Q: What kind of surface does this minibinder cover?

A: It covers a largely acidic patch, rich in loops and dotted with aromatic side chains, on a Knr4/Smi1-like domain-containing protein from Campylobacterales. Every structure and effect described here comes from a computed model of the interface, not from measurement.

Q: The target sequence is: MKKEFDKFKQWLTLNYSDGLLDLNPPATNEEIEELKTTLGVELPEDFISVLKIHNGQKGEAAWLFDSQEFLSTHRIIEEFTTWKKLLKSELHNKVSTPDDGVKSDWWNINWIPFTSDGCGDHYCIDLSPTRKGTKGQIITLWYESSEREIVAKSFSLWFEEYVNLLYSGELVYSKEYNSIVYKDELE

The starting binder is: HISEPLMRRKAYRATMAVIQPVYKVVRELNGDGTINLTPEEEMAFMRDPKKFLFDEFTPLARQ

Computed backbone of the complex, before any changes:
Amino acid sequence: MKKEFDKFKQWLTLNYSDGLLDLNPPATNEEIEELKTTLGVELPEDFISVLKIHNGQKGEAAWLFDSQEFLSTHRIIEEFTTWKKLLKSELHNKVSTPDDGVKSDWWNINWIPFTSDGCGDHYCIDLSPTRKGTKGQIITLWYESSEREIVAKSFSLWFEEYVNLLYSGELVYSKEYNSIVYKDELE
Amino acid sequence: HISEPLMRRKAYRATMAVIQPVYKVVRELNGDGTINLTPEEEMAFMRDPKKFLFDEFTPLARQ
Repeated sequence: MKKEFDKFKQWLTLNYSDGLLDLNPPATNEEIEELKTTLGVELPEDFISVLKIHNGQKGEAAWLFDSQEFLSTHRIIEEFTTWKKLLKSELHNKVSTPDDGVKSDWWNINWIPFTSDGCGDHYCIDLSPTRKGTKGQIITLWYESSEREIVAKSFSLWFEEYVNLLYSGELVYSKEYNSIVYKDELE
Repeated sequence: HISEPLMRRKAYRATMAVIQPVYKVVRELNGDGTINLTPEEEMAFMRDPKKFLFDEFTPLARQ
């Protein structure tokens, strides 16, 4: 993951240096252990390796991942805890309409959010797929929609594709949106 | 056509351009740079950001 993350940081240096400056210091071992203990899960090593380079973003610059905040360990715990409370109070009877390979829950305790748009939408690491899915697959989570889409088979594959889109010029930083957006969204 | 995926992507970007600055204000009002919104509060914010800030982040509205 370090090679792929260094490519991302190089792109930020050249194209959006405020975003580079918004990256937190590496997560400590204590922060990683608190995250694992709070979530009650083992996390994929490719994701842990990224957190140990930078522990998400401060959130003062544009949100770096598809208009969503790159969450720190603390922010992951906050979002997870909120979803867990909602499941107990409001969501226990709700059923989603996911891709094959994703369980039909509205939210599942084994879906670990690593981004947030501030509106209850996330990219998540899915640690408990159906037989047709892959453990560690990346899914979308929408607060207002029942769709749950598989977008990559692992965090590293998701991140590598994101970086490829940056370097191909299909993704660009837009001052108008204060966000990294697809080039065709500007036309 | 307005139902094209591009139109939905543009609408999302326009929405997020409004939401990001408001989240920055929320973090400043908390005084420690954290966001402690529930999904219900996050949803209320998305539906009407001005109303949410007036109702939820005034000292009398915050619980």

The first trial combines Q20F and I35T. In the binder's first helix, Q20 rests against target W63 and hydrogen-bonds to the backbone of W63 and N178, while the binder's loop residue I35 grazes target E78. Would this be a stronger or weaker candidate?

A: Far weaker, the prediction suggests, with no reliable binding pose. Phenylalanine cannot make glutamine's hydrogen bonds, a plausible cause, though I35T may contribute. The starting design remains the incumbent, meaning the best so far.

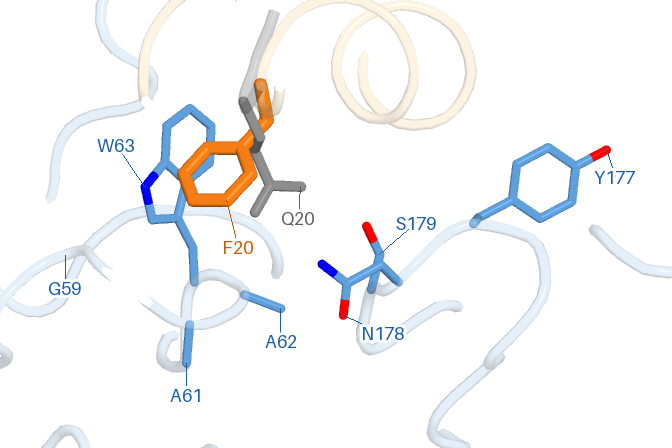
Q20F is shown with the old side chain gray, the new one orange, and target residues, including W63, N178 and S179, blue. Each close-up shows one of several predicted models, with close polar atoms joined by dashes; the discussion ignores those that don't recur across predictions.

Q: Binder P21, in the first helix, has no lasting target contact. How does P21E look for binding?

A: Promising: predicted binding improves, and P21E is kept. The glutamate just brushes target N178, while binder I35 gains contact with target R75 and binder Y12 loses its hydrogen bond to target Q68. Removing a proline probably helps the helix form regularly.

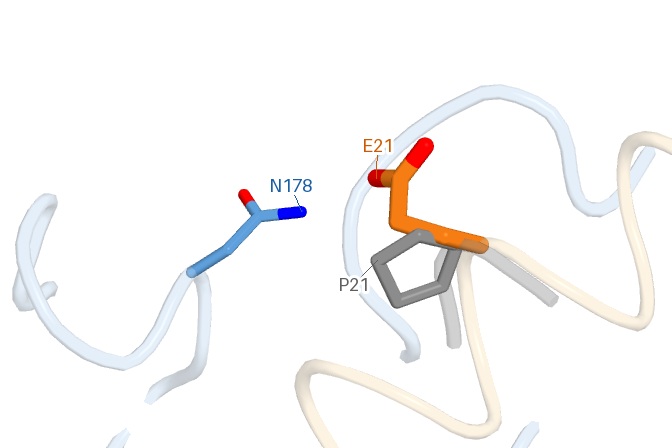
P21E is shown beside target N178.

Q: Binder V18, in the same helix, also lacks a consistent partner. Does V18I bring stronger binding than the incumbent's?

A: No, predicted binding is about the same, so V18 stays. Isoleucine does not engage the target either, which may explain why its extra carbon matters little.

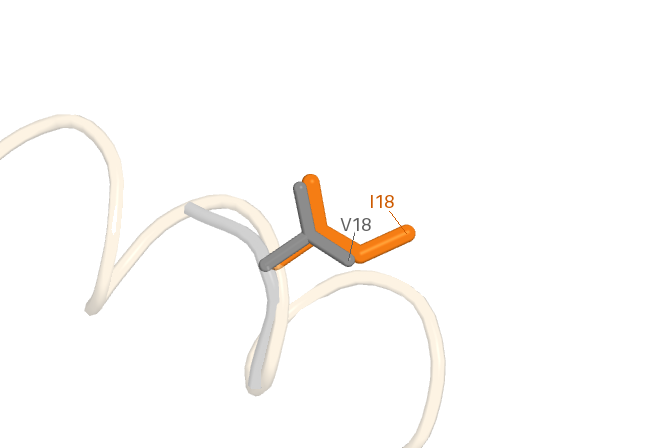
V18I is shown with no target residue near enough to draw.

Q: Binder Y23 lies against target W63 and G118 and hydrogen-bonds to the G118 backbone. Summarise the consequence of Y23Q.

A: Greatly reduced binding is predicted, and the mutation is dropped. No dependable pose emerges. Glutamine can form hydrogen bonds, but probably cannot replace a broad ring against tryptophan and glycine.

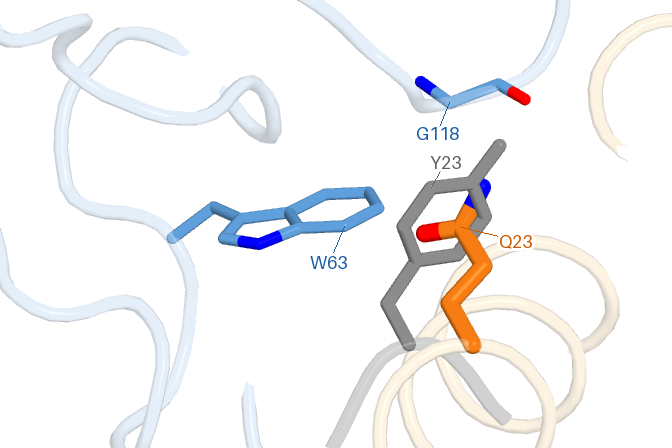
Y23Q is shown with target W63 and G118.

Q: Would Y23D, replacing that same ring, make a stronger or weaker candidate?

A: Much weaker in the model, which cannot place the binder with confidence. Y23 stays. Aspartate adds negative charge near an acidic surface, but neutral glutamine also fares badly, so the lost ring is the likelier shared cause.

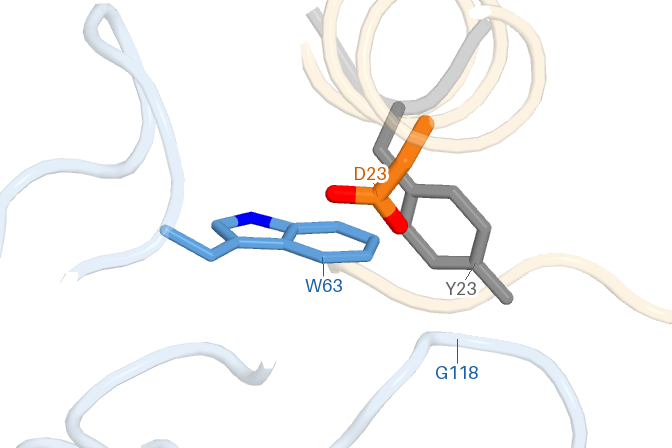
Y23D is shown with target W63 and G118.

Q: Earlier in the first helix, binder Y12 touches and hydrogen-bonds to target D117. How does Y12T look?

A: Poor: predicted binding deteriorates sharply, and the incumbent stands. The pose is uncertain. Threonine keeps a hydroxyl but is probably too short to cover the same surface, and it is less suited to a helix.

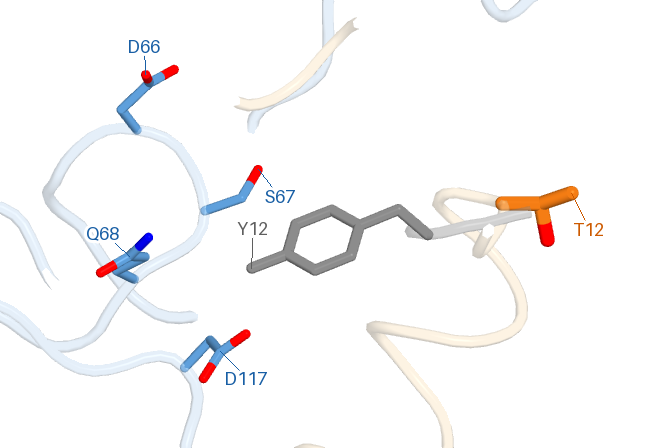
Y12T is shown with target D66, S67, Q68 and D117.

Q: The next trial pairs R13E with Y23F. Binder R13 forms salt bridges with target D66 and E185, hydrogen-bonds to S67 and the D66 backbone, and lies against Y177 and V181. Binder Y23 still meets target W63 and G118. Does the pair strengthen binding?

A: No, computed binding weakens greatly, with no trustworthy pose, and neither is kept. Glutamate would likely repel the acidic residues that arginine attracts, though this trial cannot separate that from losing the tyrosine hydroxyl.

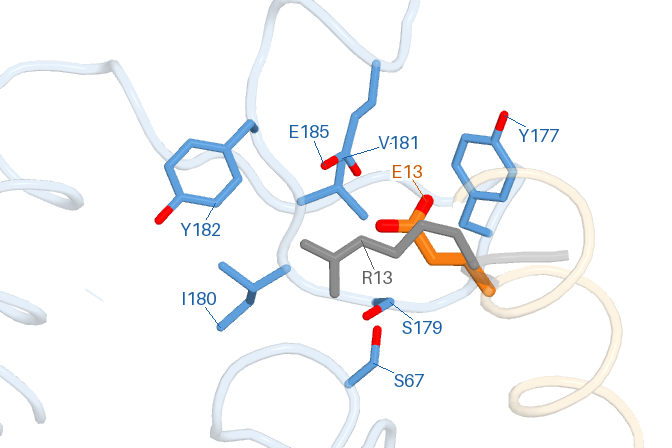
R13E is laid onto the earlier design's pose, near target S67, Y177, V181 and E185.

Q: Binder M16, in the middle of the first helix, sits against target S67 and D117. Summarise the effect of M16F together with Y23F, which removes the hydroxyl bonded to target G118.

A: Much reduced binding is expected, so both are discarded. The model finds no convincing placement. A rigid ring may not fit where flexible methionine does, but Y23F is common to both recent pairs and could be responsible.

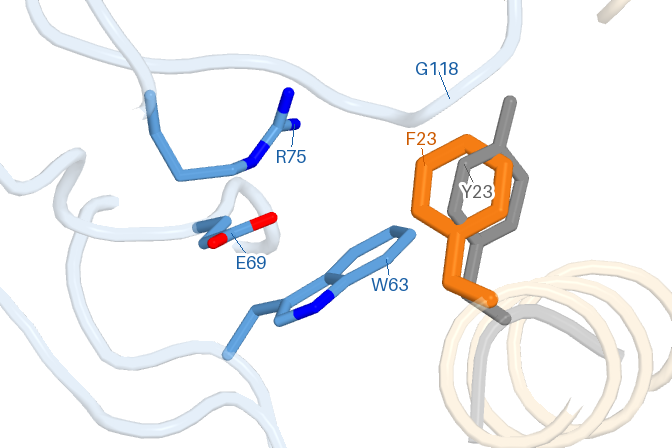
Y23F is shown with target W63, E69, R75 and G118.

Q: Binder K24, in the first helix, leans on target E60. Would K24E be stronger or weaker?

A: Far weaker, by prediction, and K24 stays. Without a reliable pose the new contacts are unknown, but reversing the charge beside E60 probably turns attraction into repulsion.

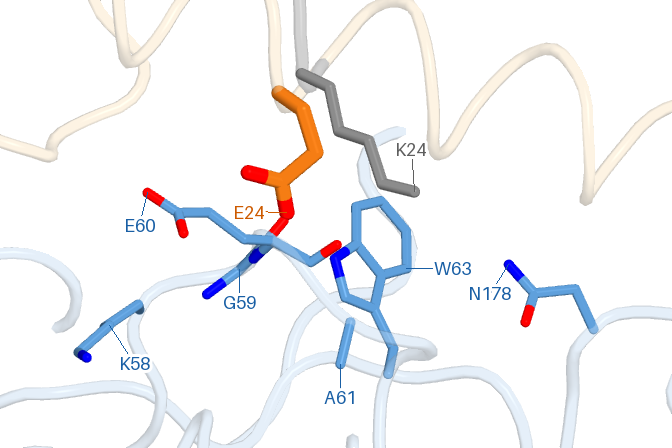
K24E is laid onto the earlier design's pose, near target K58, E60, W63 and N178.

Q: Back at binder Y12 and its contact with target D117, how does Y12N look?

A: Poor: modelled binding falls steeply, the pose is unresolved, and Y12 is retained. Asparagine and threonine can both hydrogen-bond, so their similar results suggest that tyrosine's reach and bulk are what count.

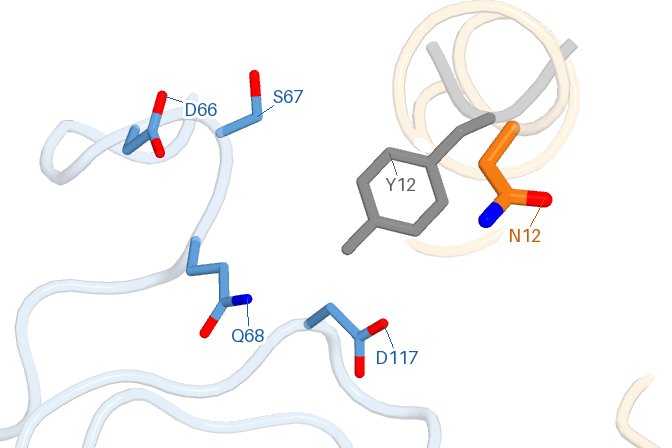
Y12N is shown with target D66, S67, Q68 and D117.

Q: Binder R27, late in the first helix, hydrogen-bonds to the target's K58 backbone and forms a salt bridge with E69, close to the like-charged R75. Binder R47, in the second helix, currently has no stable contact. Do R27K and R47L together improve on the incumbent?

A: No, predicted binding is far weaker, and both are dropped. Lysine keeps the K58 bond but loses the E69 bridge, and leucine only skims target E90 and Y143. Binder M46 also loses contact with target C119. Either loss could matter, and neither mutation is isolated.

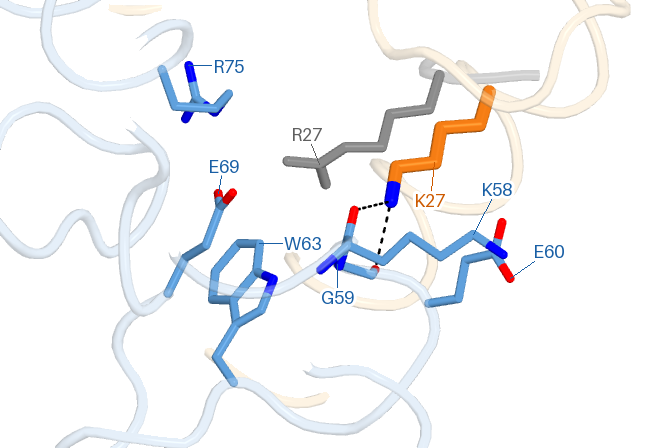
R27K is shown with target residues including K58, E69 and R75.

Q: Binder T34, in the loop between the helices, lightly touches target H74 and E78. Summarise the consequence of T34V.

A: Enhanced binding is predicted, and T34V joins P21E in the incumbent. Valine makes no lasting contact itself, but the binder shifts. Its M16 now meets target W63, while its Q20 and Y23 hydrogen-bond to target S179 and R75, respectively. Hydrogen bonds disappear from binder Y12 to target D117, and from binder R13 and Y23 to the target backbone at D66 and G118. The benefit seems indirect, perhaps from a loop that seats the helices differently.

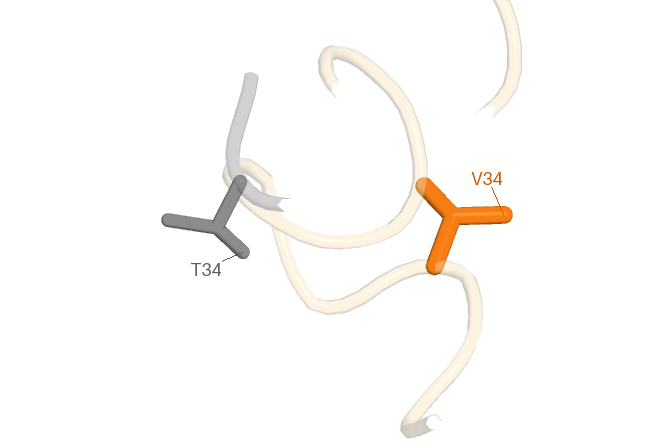
T34V is shown with the old binder laid onto the new pose and no target residue near enough to draw.

Q: In the first helix, binder K10 rests on target E185, while binder R13 still bridges target D66 and E185. Would K10P with R13Q be stronger or weaker?

A: Much weaker, it seems from the prediction, with no credible pose. Neither is carried forward. Proline may disrupt the helix and glutamine cannot form salt bridges, so either could account for it.

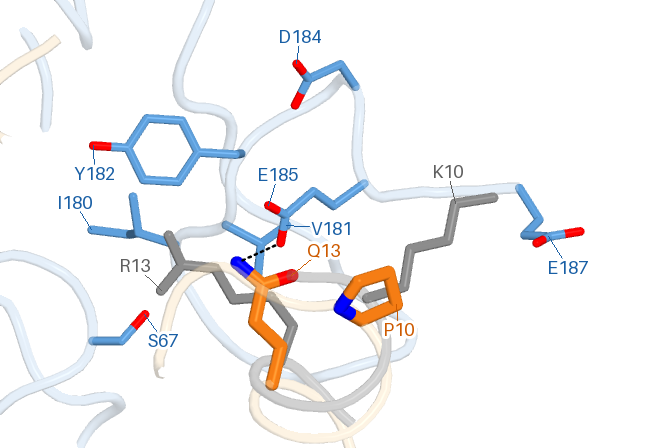
R13Q and K10P are shown with target residues including S67, V181, E185 and E187.

Q: Binder A14, in that helix, nestles against target Y177. How does A14K look?

A: Poor: computed binding deteriorates greatly, so A14 stays. Lysine still touches Y177, but binder A17 no longer does, and binder Q20 loses its hydrogen bonds to target S179 and the N178 backbone. The longer side chain probably pushes the helix away from this stretch of the target.

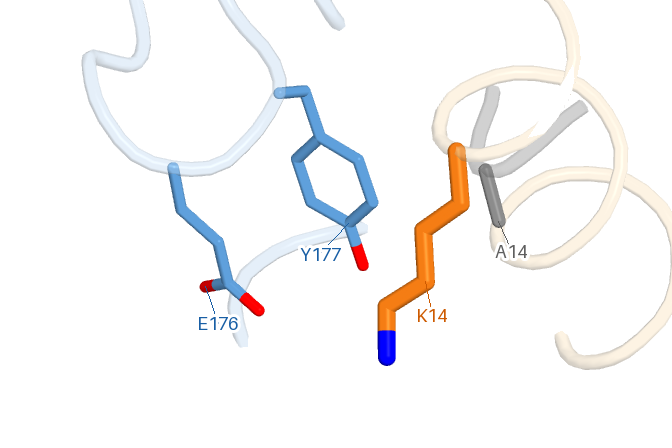
A14K is shown with target E176 and Y177.

Q: Binder K10 contacts target E185, and binder R27 now forms a salt bridge with target E78, still near R75. Do K10D and R27I bring stronger binding?

A: No, binding is predicted to weaken severely, and the incumbent holds. The binder's position is uncertain. Aspartate may be repelled by the target's acidic end, and isoleucine cannot bridge to E78, but their separate shares are unknown.

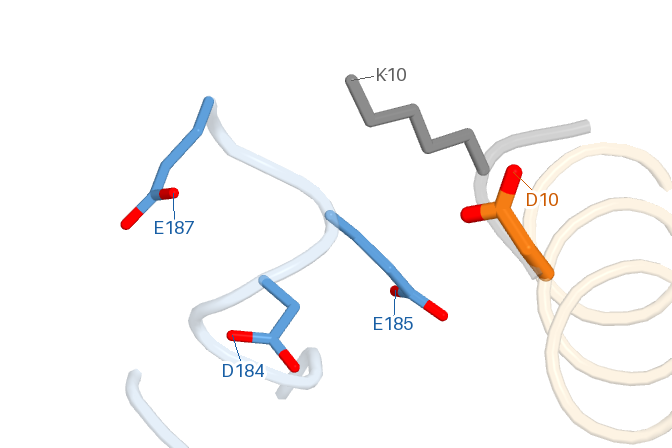
K10D is shown with target D184, E185 and E187.

Q: Binder E28, in the first helix, and P49, in the second, make no regular contact with the target. Summarise the effect of E28A with P49L.

A: Greatly enhanced binding is predicted, and both are kept. Neither new residue engages the target, yet binder Q20 gains contact with target A62, binder E21 hydrogen-bonds to target N178, and binder E40 reaches target L86. Binder M46 loses contact with target G118. Replacing proline may steady the second helix, and removing a negative charge may suit the acidic target, but neither mutation can be credited alone.

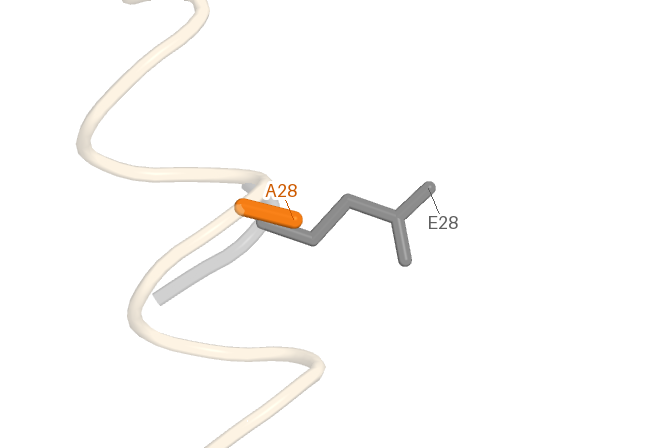
E28A is shown with no target residue near enough to draw.

Q: Which design comes out best overall?

A: The one carrying P21E, E28A, T34V and P49L, which has a confidently modelled interface and is predicted to bind far better than the start. Its sequence is: HISEPLMRRKAYRATMAVIQEVYKVVRALNGDGVINLTPEEEMAFMRDLKKFLFDEFTPLARQ

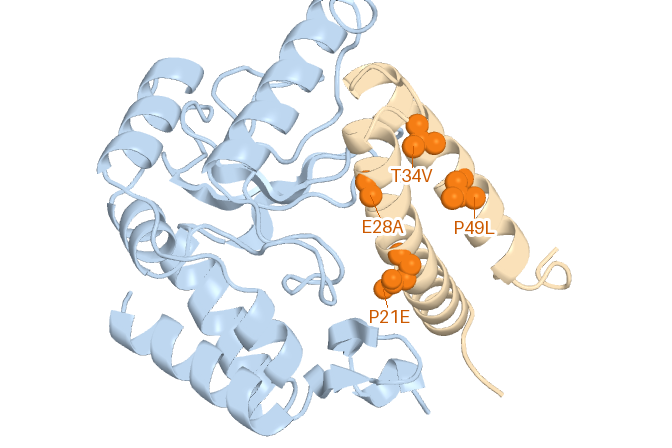
The whole final complex is shown with the target pale blue, the binder pale orange, and side chains that differ from the start as orange spheres.

Q: What does this target want from a binder?

A: The predictions favor a first helix that offers positive side chains to acidic ones: binder R9, K10 and R13 around target D184, E185 and D66, binder K24 at target E60, and binder R27 at target E78. Among these, only K24 is tested alone.

They also favor large aromatic residues at binder positions 12 and 23, with Y12 against target S67 and Y23 against target W63 and G118. Binder M16, I19 and Q20 gather around that same tryptophan, with the glutamine supplying hydrogen bonds. A small residue suits binder position 14, near target Y177. In the second helix, binder M43 and M46 cover target C119, while binder R47 pairs with target E144 and binder K50 with target D117 and D121, though no trial isolates these roles.

The predictions argue against shrinking the tyrosines, crowding position 14, or facing acidic target residues with more negative charge. The modelled gains all come from positions with little or no initial contact, which favors preserving the central contacts while replacing helical prolines and adjusting the connecting loop.